The target is a PD(D/E)XK endonuclease domain-containing protein from Vipunavirus.

Target sequence: MDSTFQGYIGEMKAKAYFAALGYYVFSDDSGNSPVDFLVMKDGIVKKVQVKSTRGRNKADTGWEVQLKSVRTNKTANKVKHFDNTAQDFLFVYFPEIDKYKLLISSEITQKAAMLVKDIELR

Starting binder sequence: EEPEFELVFELKEPSRGSFVRLTFQYSSGELLFLYESPALGERKFIRIKGSSKEDIKKSLRRKLRKVAKKVGISDEDVREVLRKVERKLR

Computed backbone of the complex, before any changes:
């Protein structure tokens, strides 16, 4: 599977996941939203961010999920740490095994990266 | 979590006889504008931010008029939606 296409697949799987649970899915019209899409059920709107990862931890026991963003320019890298209030859900796609995990953003305490162990995906 | 205010409009699209739904939620300097057009098969959102409520109102007028042209909302309905949403933004 082409790595550039895997992020697109993760987003589609996330939308399908919420649609199957009875949510209406709203796409970003502006192209500038920091979250990937919104879902609505019973008039309540939730914000969804999608991430994909192929990165293994050093112990090879799980997947490393990059939470921080790094803005690269020629003079400096700018790091933006994870804001667990910016979205309601983090949907993580694992393209190498075609699996996913839904995380409640407010429960994530890490600022840069987190580990999803293989045993959590069974 | 809970917006400072929410307004929902169901507006009849004259050429198709269907409804377009607009939802506006405001919180912490951001106006969230959701629209649904069953006739076009669209559900979209726009996040409107500004350094002041006047900046948000200006952006709202521009964005709503653009959406209205796309989904077929009348000018009269646009004016009424703007009046009500801008009143809440005061």
């Amino acid at each position: 599977m082409d790595s550039t296409f895997q992020g697109y697949i993760g987003e589609m799987k996330a939308k399908a996941y919420f649609a199957a649970l009875g949510y209406y899915v709203f796409s970003d019209d502006s192209g500038n939203s920091p979250v990937d899409f919104l879902v609505m059920k019973d008039g309540i709107v939730k914000k969804v961010q999608v991430k994909s990862t192929r990165g293994r931890n050093k112990a090879d026991t799980g997947w490393e999920v990059q939470l921080k963003s790094v803005r690269t320019n020629k003079t400096a890298n700018k790091v933006k740490h994870f804001d667990n209030t910016a979205q309601d859900f983090l949907f993580v796609y694992f393209p190498e095994i075609d699996k996913y995990k839904l995380l409640i953003s407010s429960e994530i305490t890490q600022k840069a990266a987190m580990l999803v162990k293989d045993i959590e995906l069974r | 979590e809970e917006p400072e205010f929410e307004l929902v409009f169901e507006l009849k699209e004259p050429s198709r006889g269907s409804f377009v739904r607009l939802t506006f939620q405001y919180s912490s300097g951001e106006l969230l504008f959701l629209y649904e057009s069953p006739a076009l098969g669209e559900r979209k959102f726009i996040r409107i931010k500004g350094s002041s409520k006047e900046d948000i109102k200006k952006s709202l007028r521009r964005k709503l008029r653009k959406v209205a042209k796309k989904v077929g909302i009348s000018d009269e309905d646009v004016r009424e939606v703007l009046r009500k949403v801008e009143r809440k933004l005061r």

Every structure and every effect on binding described here is computed rather than measured in an experiment.

## Step 1: R47Q

Problem: Binder R47, on strand 4, hydrogen-bonds to target S33 and rests against P34, close to the target's K47. Would dropping the R47Q swap mean missing a better binder?

Solution: Yes, it is predicted to bind better, and it becomes the parent sequence for the next step. Glutamine keeps the contact with target P34 but loses the hydrogen bond. Target K47 now forms a salt bridge with binder E30 and touches binder L32, while binder L34 meets target L38. Removing a positive charge probably relieves repulsion and frees the lysine to pair.

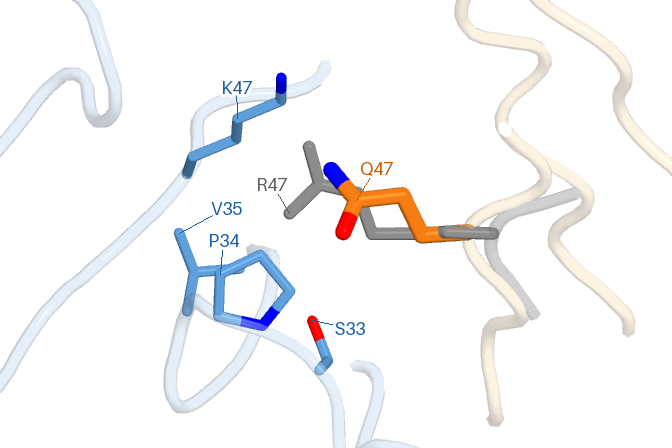
R47Q near target S33, P34, V35 and K47, with the old side chain gray, the new one orange and target residues blue. Dashes in these pictures mark polar contacts in a single prediction; the text counts only contacts that most of the models share.

## Step 2: K44H

Problem: Binder K44, on strand 4, lies against target D29. Relative to the parent sequence, is K44H a tighter or a looser binder?

Solution: Far looser, by prediction, so K44 stays. Histidine still touches target D29, but binder E30 and L32 lose target K47, and binder L34 loses target V45. A shorter, mostly neutral side chain probably suits the acidic neighbor less well than lysine does.

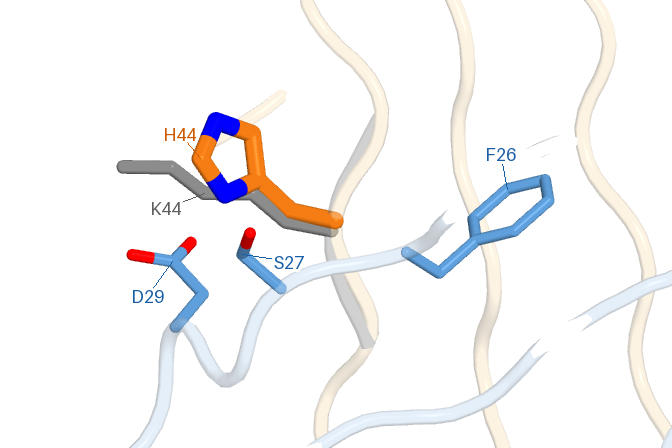
K44H near target F26, S27 and D29.

## Step 3: E6Q

Problem: Binder E6, on strand 1, only grazes G43 in a target loop. Is E6Q likely to hurt the interaction?

Solution: No, it is predicted to help, and it joins R47Q in the parent sequence. Q6 hydrogen-bonds to the backbone of target G43, although binder Q25, L32 and F45 ease away from target V45, K47 and V35, respectively. The likely advantage is that an amide can donate a hydrogen bond to a backbone carbonyl, which a charged carboxylate cannot.

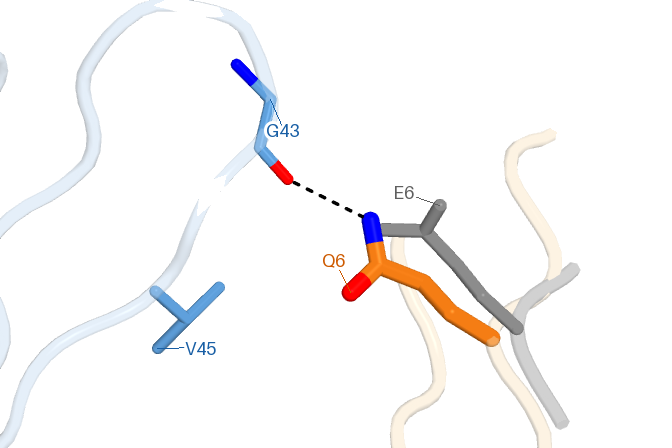
E6Q near target G43 and V45.

## Step 4: L32Y

Problem: Binder L32, on strand 3, brushes target L38 and K47. Would leaving out L32Y cost us a better binder?

Solution: No, drop it; predicted binding declines. Tyrosine sits more fully against both residues, but the salt bridge from binder E30 to target K47 disappears. The larger ring may disturb that pairing by more than its added contact repays.

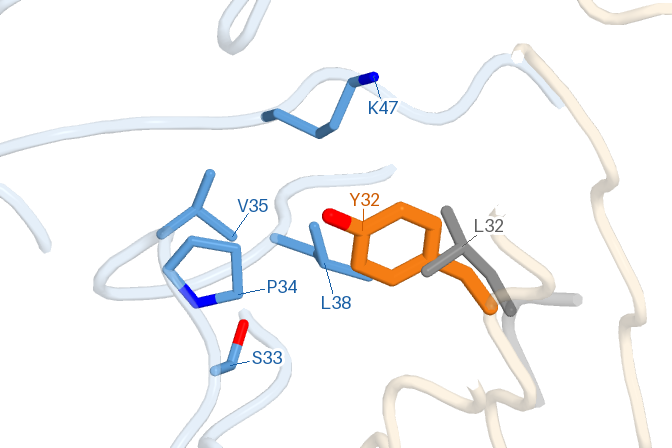
L32Y near target P34, L38 and K47.

## Step 5: F45V

Problem: Binder F45, on strand 4, nestles among target F26, S27, D28, S33, F37 and L38, and its backbone hydrogen-bonds to those of target S27 and D29. Does F45V tighten or loosen binding?

Solution: It loosens predicted binding greatly, so F45 stays. Valine keeps the backbone bonds but packs against only target F26 and L38. Other contacts shift, with binder Q25 replacing Q6 at target G43 and binder T23 leaving target M40. Valine is probably too small for the space the ring fills.

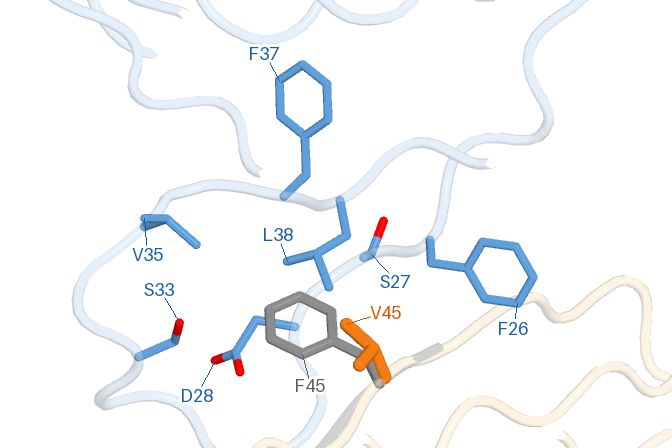
F45V among target F26, S27, D28, S33, F37 and L38.

## Step 6: E30G

Problem: Binder E30, on strand 3, forms the salt bridge with target K47. Could E30G harm the interaction?

Solution: Yes, it is predicted to, and E30 is retained. Glycine makes no lasting target contact, though binder L32 settles against target L38. The lost charge pair may contribute, as may glycine's tendency to destabilize a strand.

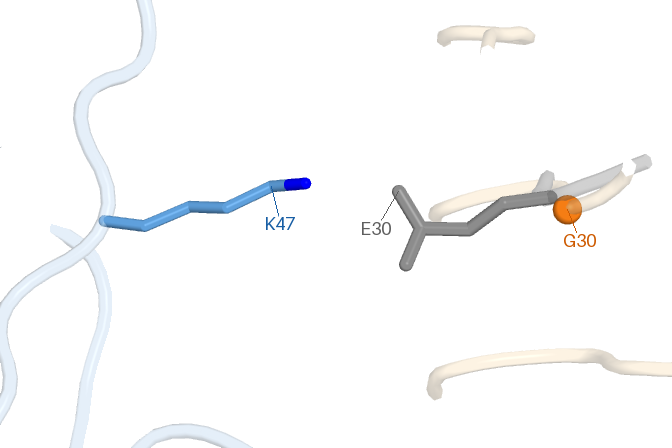
E30G near target K47.

## Step 7: T23D

Problem: Binder T23, on strand 2, rests on target M40. If we discard T23D, do we miss a better binder?

Solution: No, discard it; modelled binding weakens. Aspartate hardly reaches target M40, and binder Q6 loses its hydrogen bond to target G43. A negative charge is probably a poor neighbor for the nonpolar methionine, and aspartate also suits strands less well than threonine.

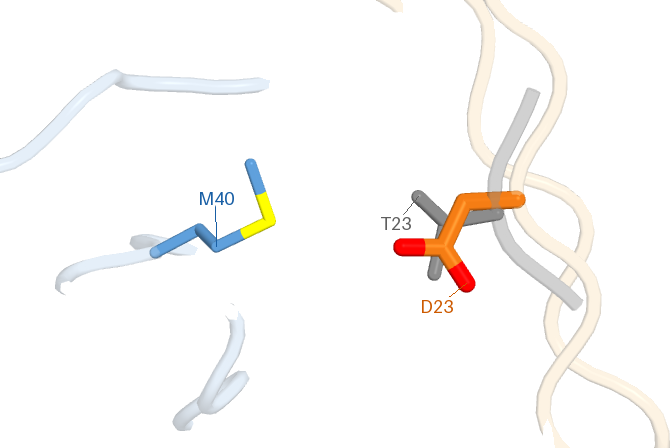
T23D near target M40.

## Step 8: R90N

Problem: Binder R90, in the loop that ends the chain, has no persistent contact with the target. Is R90N tighter or looser than the parent sequence?

Solution: Neither; predicted affinity is about the same, and the swap is not kept. Asparagine is also away from the interface, which probably explains the result. Binder T23 loses its contact with target M40, for no evident reason.

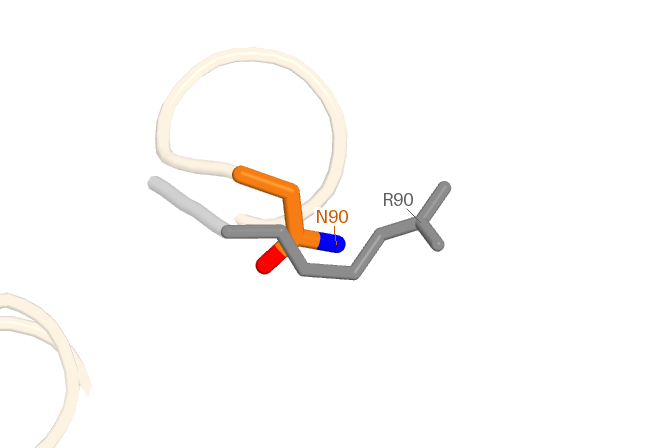
R90N, with no target residue close enough to be drawn.

## Step 9: F45L

Problem: Binder F45 still spans the target patch that includes F26, F37 and L38. Is F45L, with a larger side chain than valine, likely to hurt?

Solution: Yes, predicted binding falls sharply, and F45 stays again. The variant cannot be placed reliably on the target, so its contacts are unknown. Together with valine, it suggests that being hydrophobic is not enough here and that the broad, flat ring matters.

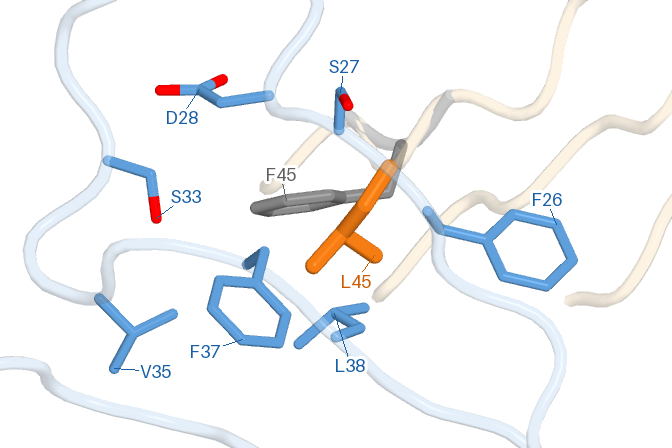
F45L laid onto the earlier design's pose, near target F26, F37 and L38.

## Step 10: Q47Y

Problem: Binder Q47, on strand 4, leans on P34 in a target loop. Would passing over Q47Y mean missing a better binder?

Solution: Yes, keep it; it is predicted to bind better and enters the parent sequence alongside E6Q. Tyrosine covers target S33 as well as P34. Aromatic rings often stack well on proline, and this one probably adds contact without restoring arginine's positive charge near target K47.

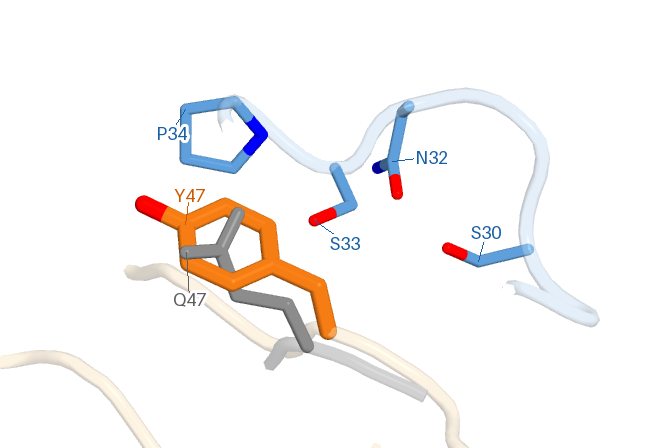
Q47Y near target S30, N32, S33 and P34.

## Step 11: T23V

Problem: Binder T23 still touches target M40 from strand 2. Does T23V make a tighter or a looser binder?

Solution: Neither; computed binding roughly matches the parent sequence, which keeps T23. Like aspartate, valine only skims target M40, so reduced contact there is unlikely to explain step 7 alone. Valine may be tolerated because it shares threonine's branched shape and lack of charge.

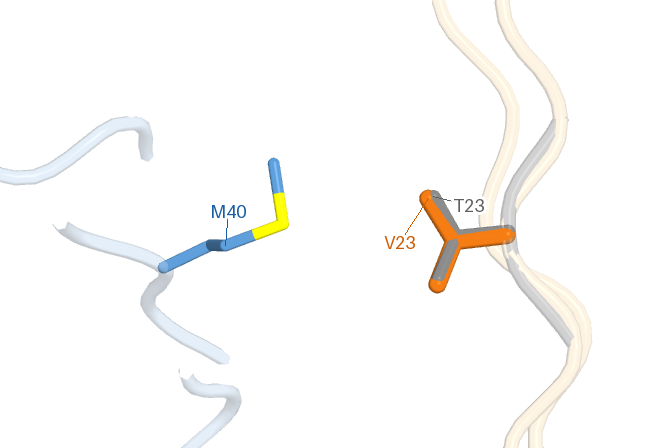
T23V near target M40.

## Step 12: L32Y alongside Y47

Problem: Binder L32 lightly touches target L38 and K47, and the parent sequence now carries Y47. Is L32Y likely to hurt in this setting?

Solution: No, predicted binding stays about the same, and L32 is kept. Y32 again presses on both target residues and costs binder E30 its salt bridge. This time binder Y47 gains a backbone hydrogen bond with target S30, which may offset the loss. The same swap can fare differently once its neighbors change.

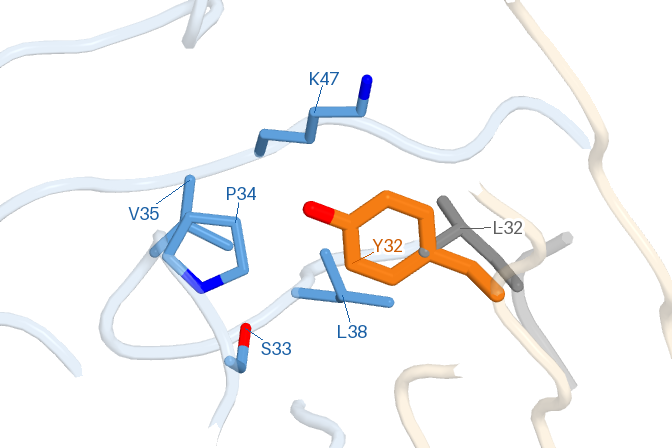
L32Y near target S33, P34, L38 and K47.

## Step 13: K66R

Problem: Binder K66, on helix 1, makes no lasting target contact. Would we overlook a better binder by dropping K66R?

Solution: No, it is expected to bind about equally, so K66 stays. Arginine does form a salt bridge with target D29. That aspartate already pairs with binder K70 and hydrogen-bonds to binder Y35, so another partner may add little.

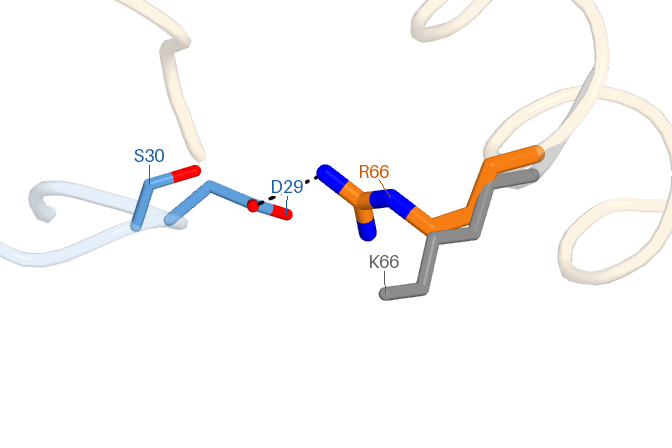
K66R near target D29 and S30.

## Step 14: F24L

Problem: Binder F24, on strand 2, does not consistently touch the target. Is F24L the tighter or the looser binder?

Solution: Neither; modelled affinity is about level, and F24 remains. Leucine makes no regular target contact either, so the interface probably depends little on this ring.

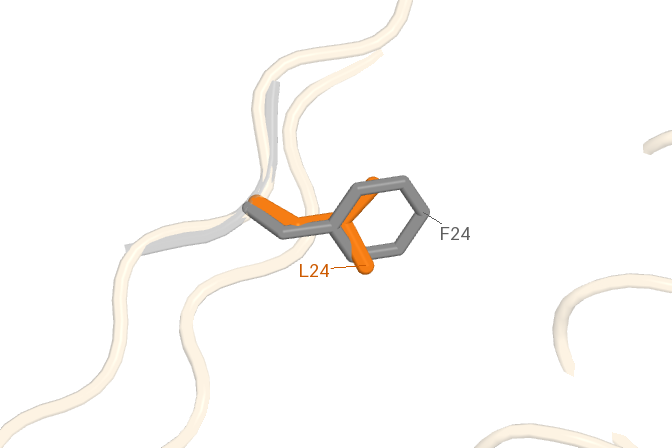
F24L, with no target residue near enough to show.

## Step 15: I46L

Problem: Binder I46, on strand 4, sits against target D29. Should we expect I46L to hurt the interaction?

Solution: No, the predicted interaction is much the same, and I46 stays. Leucine touches target S30 instead, and binder Y47 gains a backbone hydrogen bond with that serine. This looks like an even trade along one target loop.

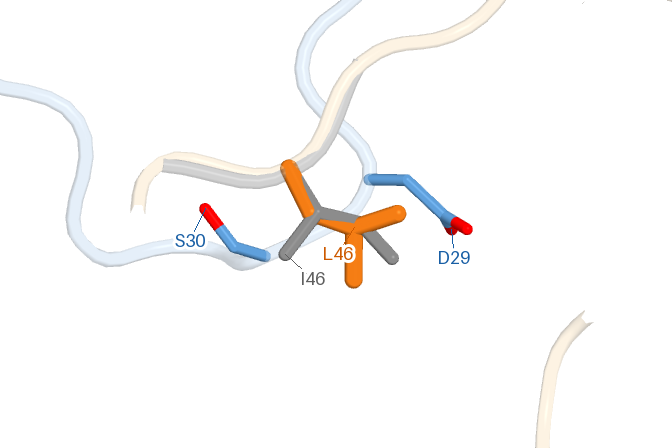
I46L near target D29 and S30.

## Step 16: Q25L

Problem: Binder Q25, on strand 2, just reaches target V45. Would setting Q25L aside mean losing a better binder?

Solution: No, it is predicted to bind about as well, and it is set aside. Leucine fits more snugly against target V45, but binder E30 loses its salt bridge with target K47. The two changes may cancel.

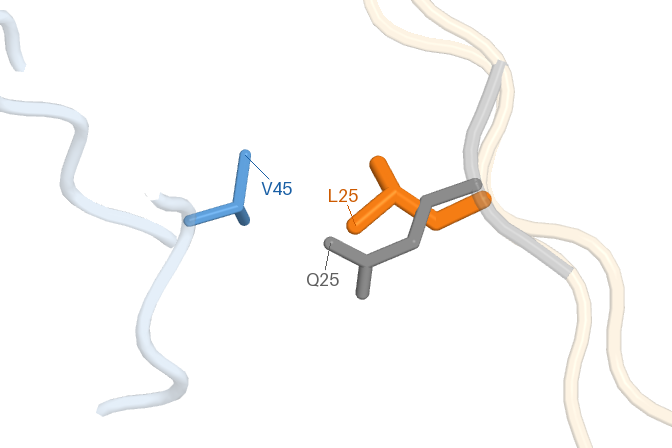
Q25L near target V45.

## Step 17: Q25A

Problem: Binder Q25 retains its glancing contact with target V45. Relative to the parent sequence, is Q25A tighter or looser?

Solution: Neither; predicted affinity is similar, and Q25 stays. Alanine makes no sustained target contact. Since glutamine, leucine and alanine all fare alike, this side chain probably contributes little.

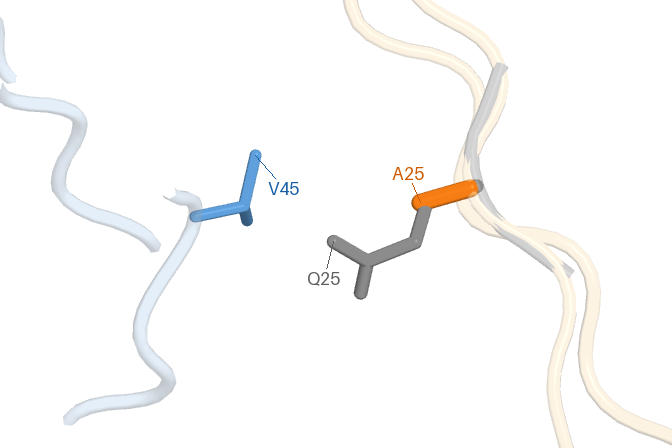
Q25A near target V45.

## What the predictions favor

The best design is the parent sequence from step 10. It carries E6Q/R47Y relative to the start and is predicted to bind far better, with a confidently modelled interface.

Final binder sequence: EEPEFQLVFELKEPSRGSFVRLTFQYSSGELLFLYESPALGERKFIYIKGSSKEDIKKSLRRKLRKVAKKVGISDEDVREVLRKVERKLR

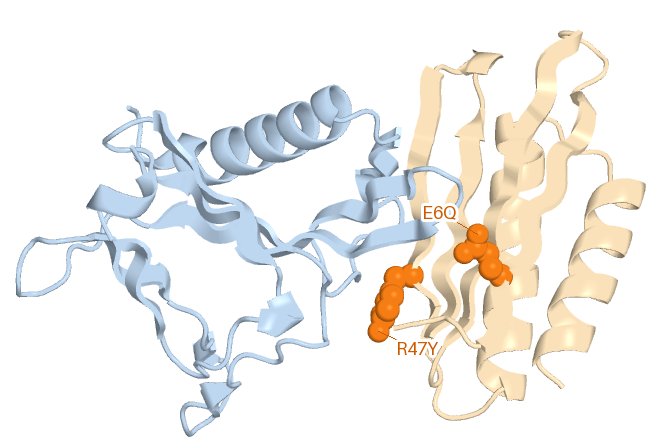
The whole final complex, with the target pale blue, the binder pale orange and the side chains that differ from the start as orange spheres.

The predictions favor a binder whose strand 4 pairs with the target backbone at S27 and D29, through binder R43 and F45. Phenylalanine is strongly preferred at binder position 45, where it covers target F26, F37 and L38. Binder L34, E36 and R43 also contact target F26, though they are never varied. Target D29 is surrounded by binder Y35, K44, I46 and K70, and lysine is much preferred to histidine at position 44.

Around this center, the predictions favor an uncharged residue at binder position 47, with tyrosine against target S33 and P34 the best of those tried. They also favor glutamine at binder position 6 to hydrogen-bond with target G43, and an uncharged, branched residue at binder position 23 beside target M40. Glutamate is preferred to glycine at binder position 30, opposite target K47, although some variants lose that salt bridge at no net predicted cost.

The binder choices to avoid are valine or leucine at 45, histidine at 44, arginine at 47, aspartate at 23 and glycine at 30. Tyrosine at 32 is neutral at best, and the swaps tried at 24, 25, 46, 66 and 90 leave predicted binding about where it is, even when they add a contact.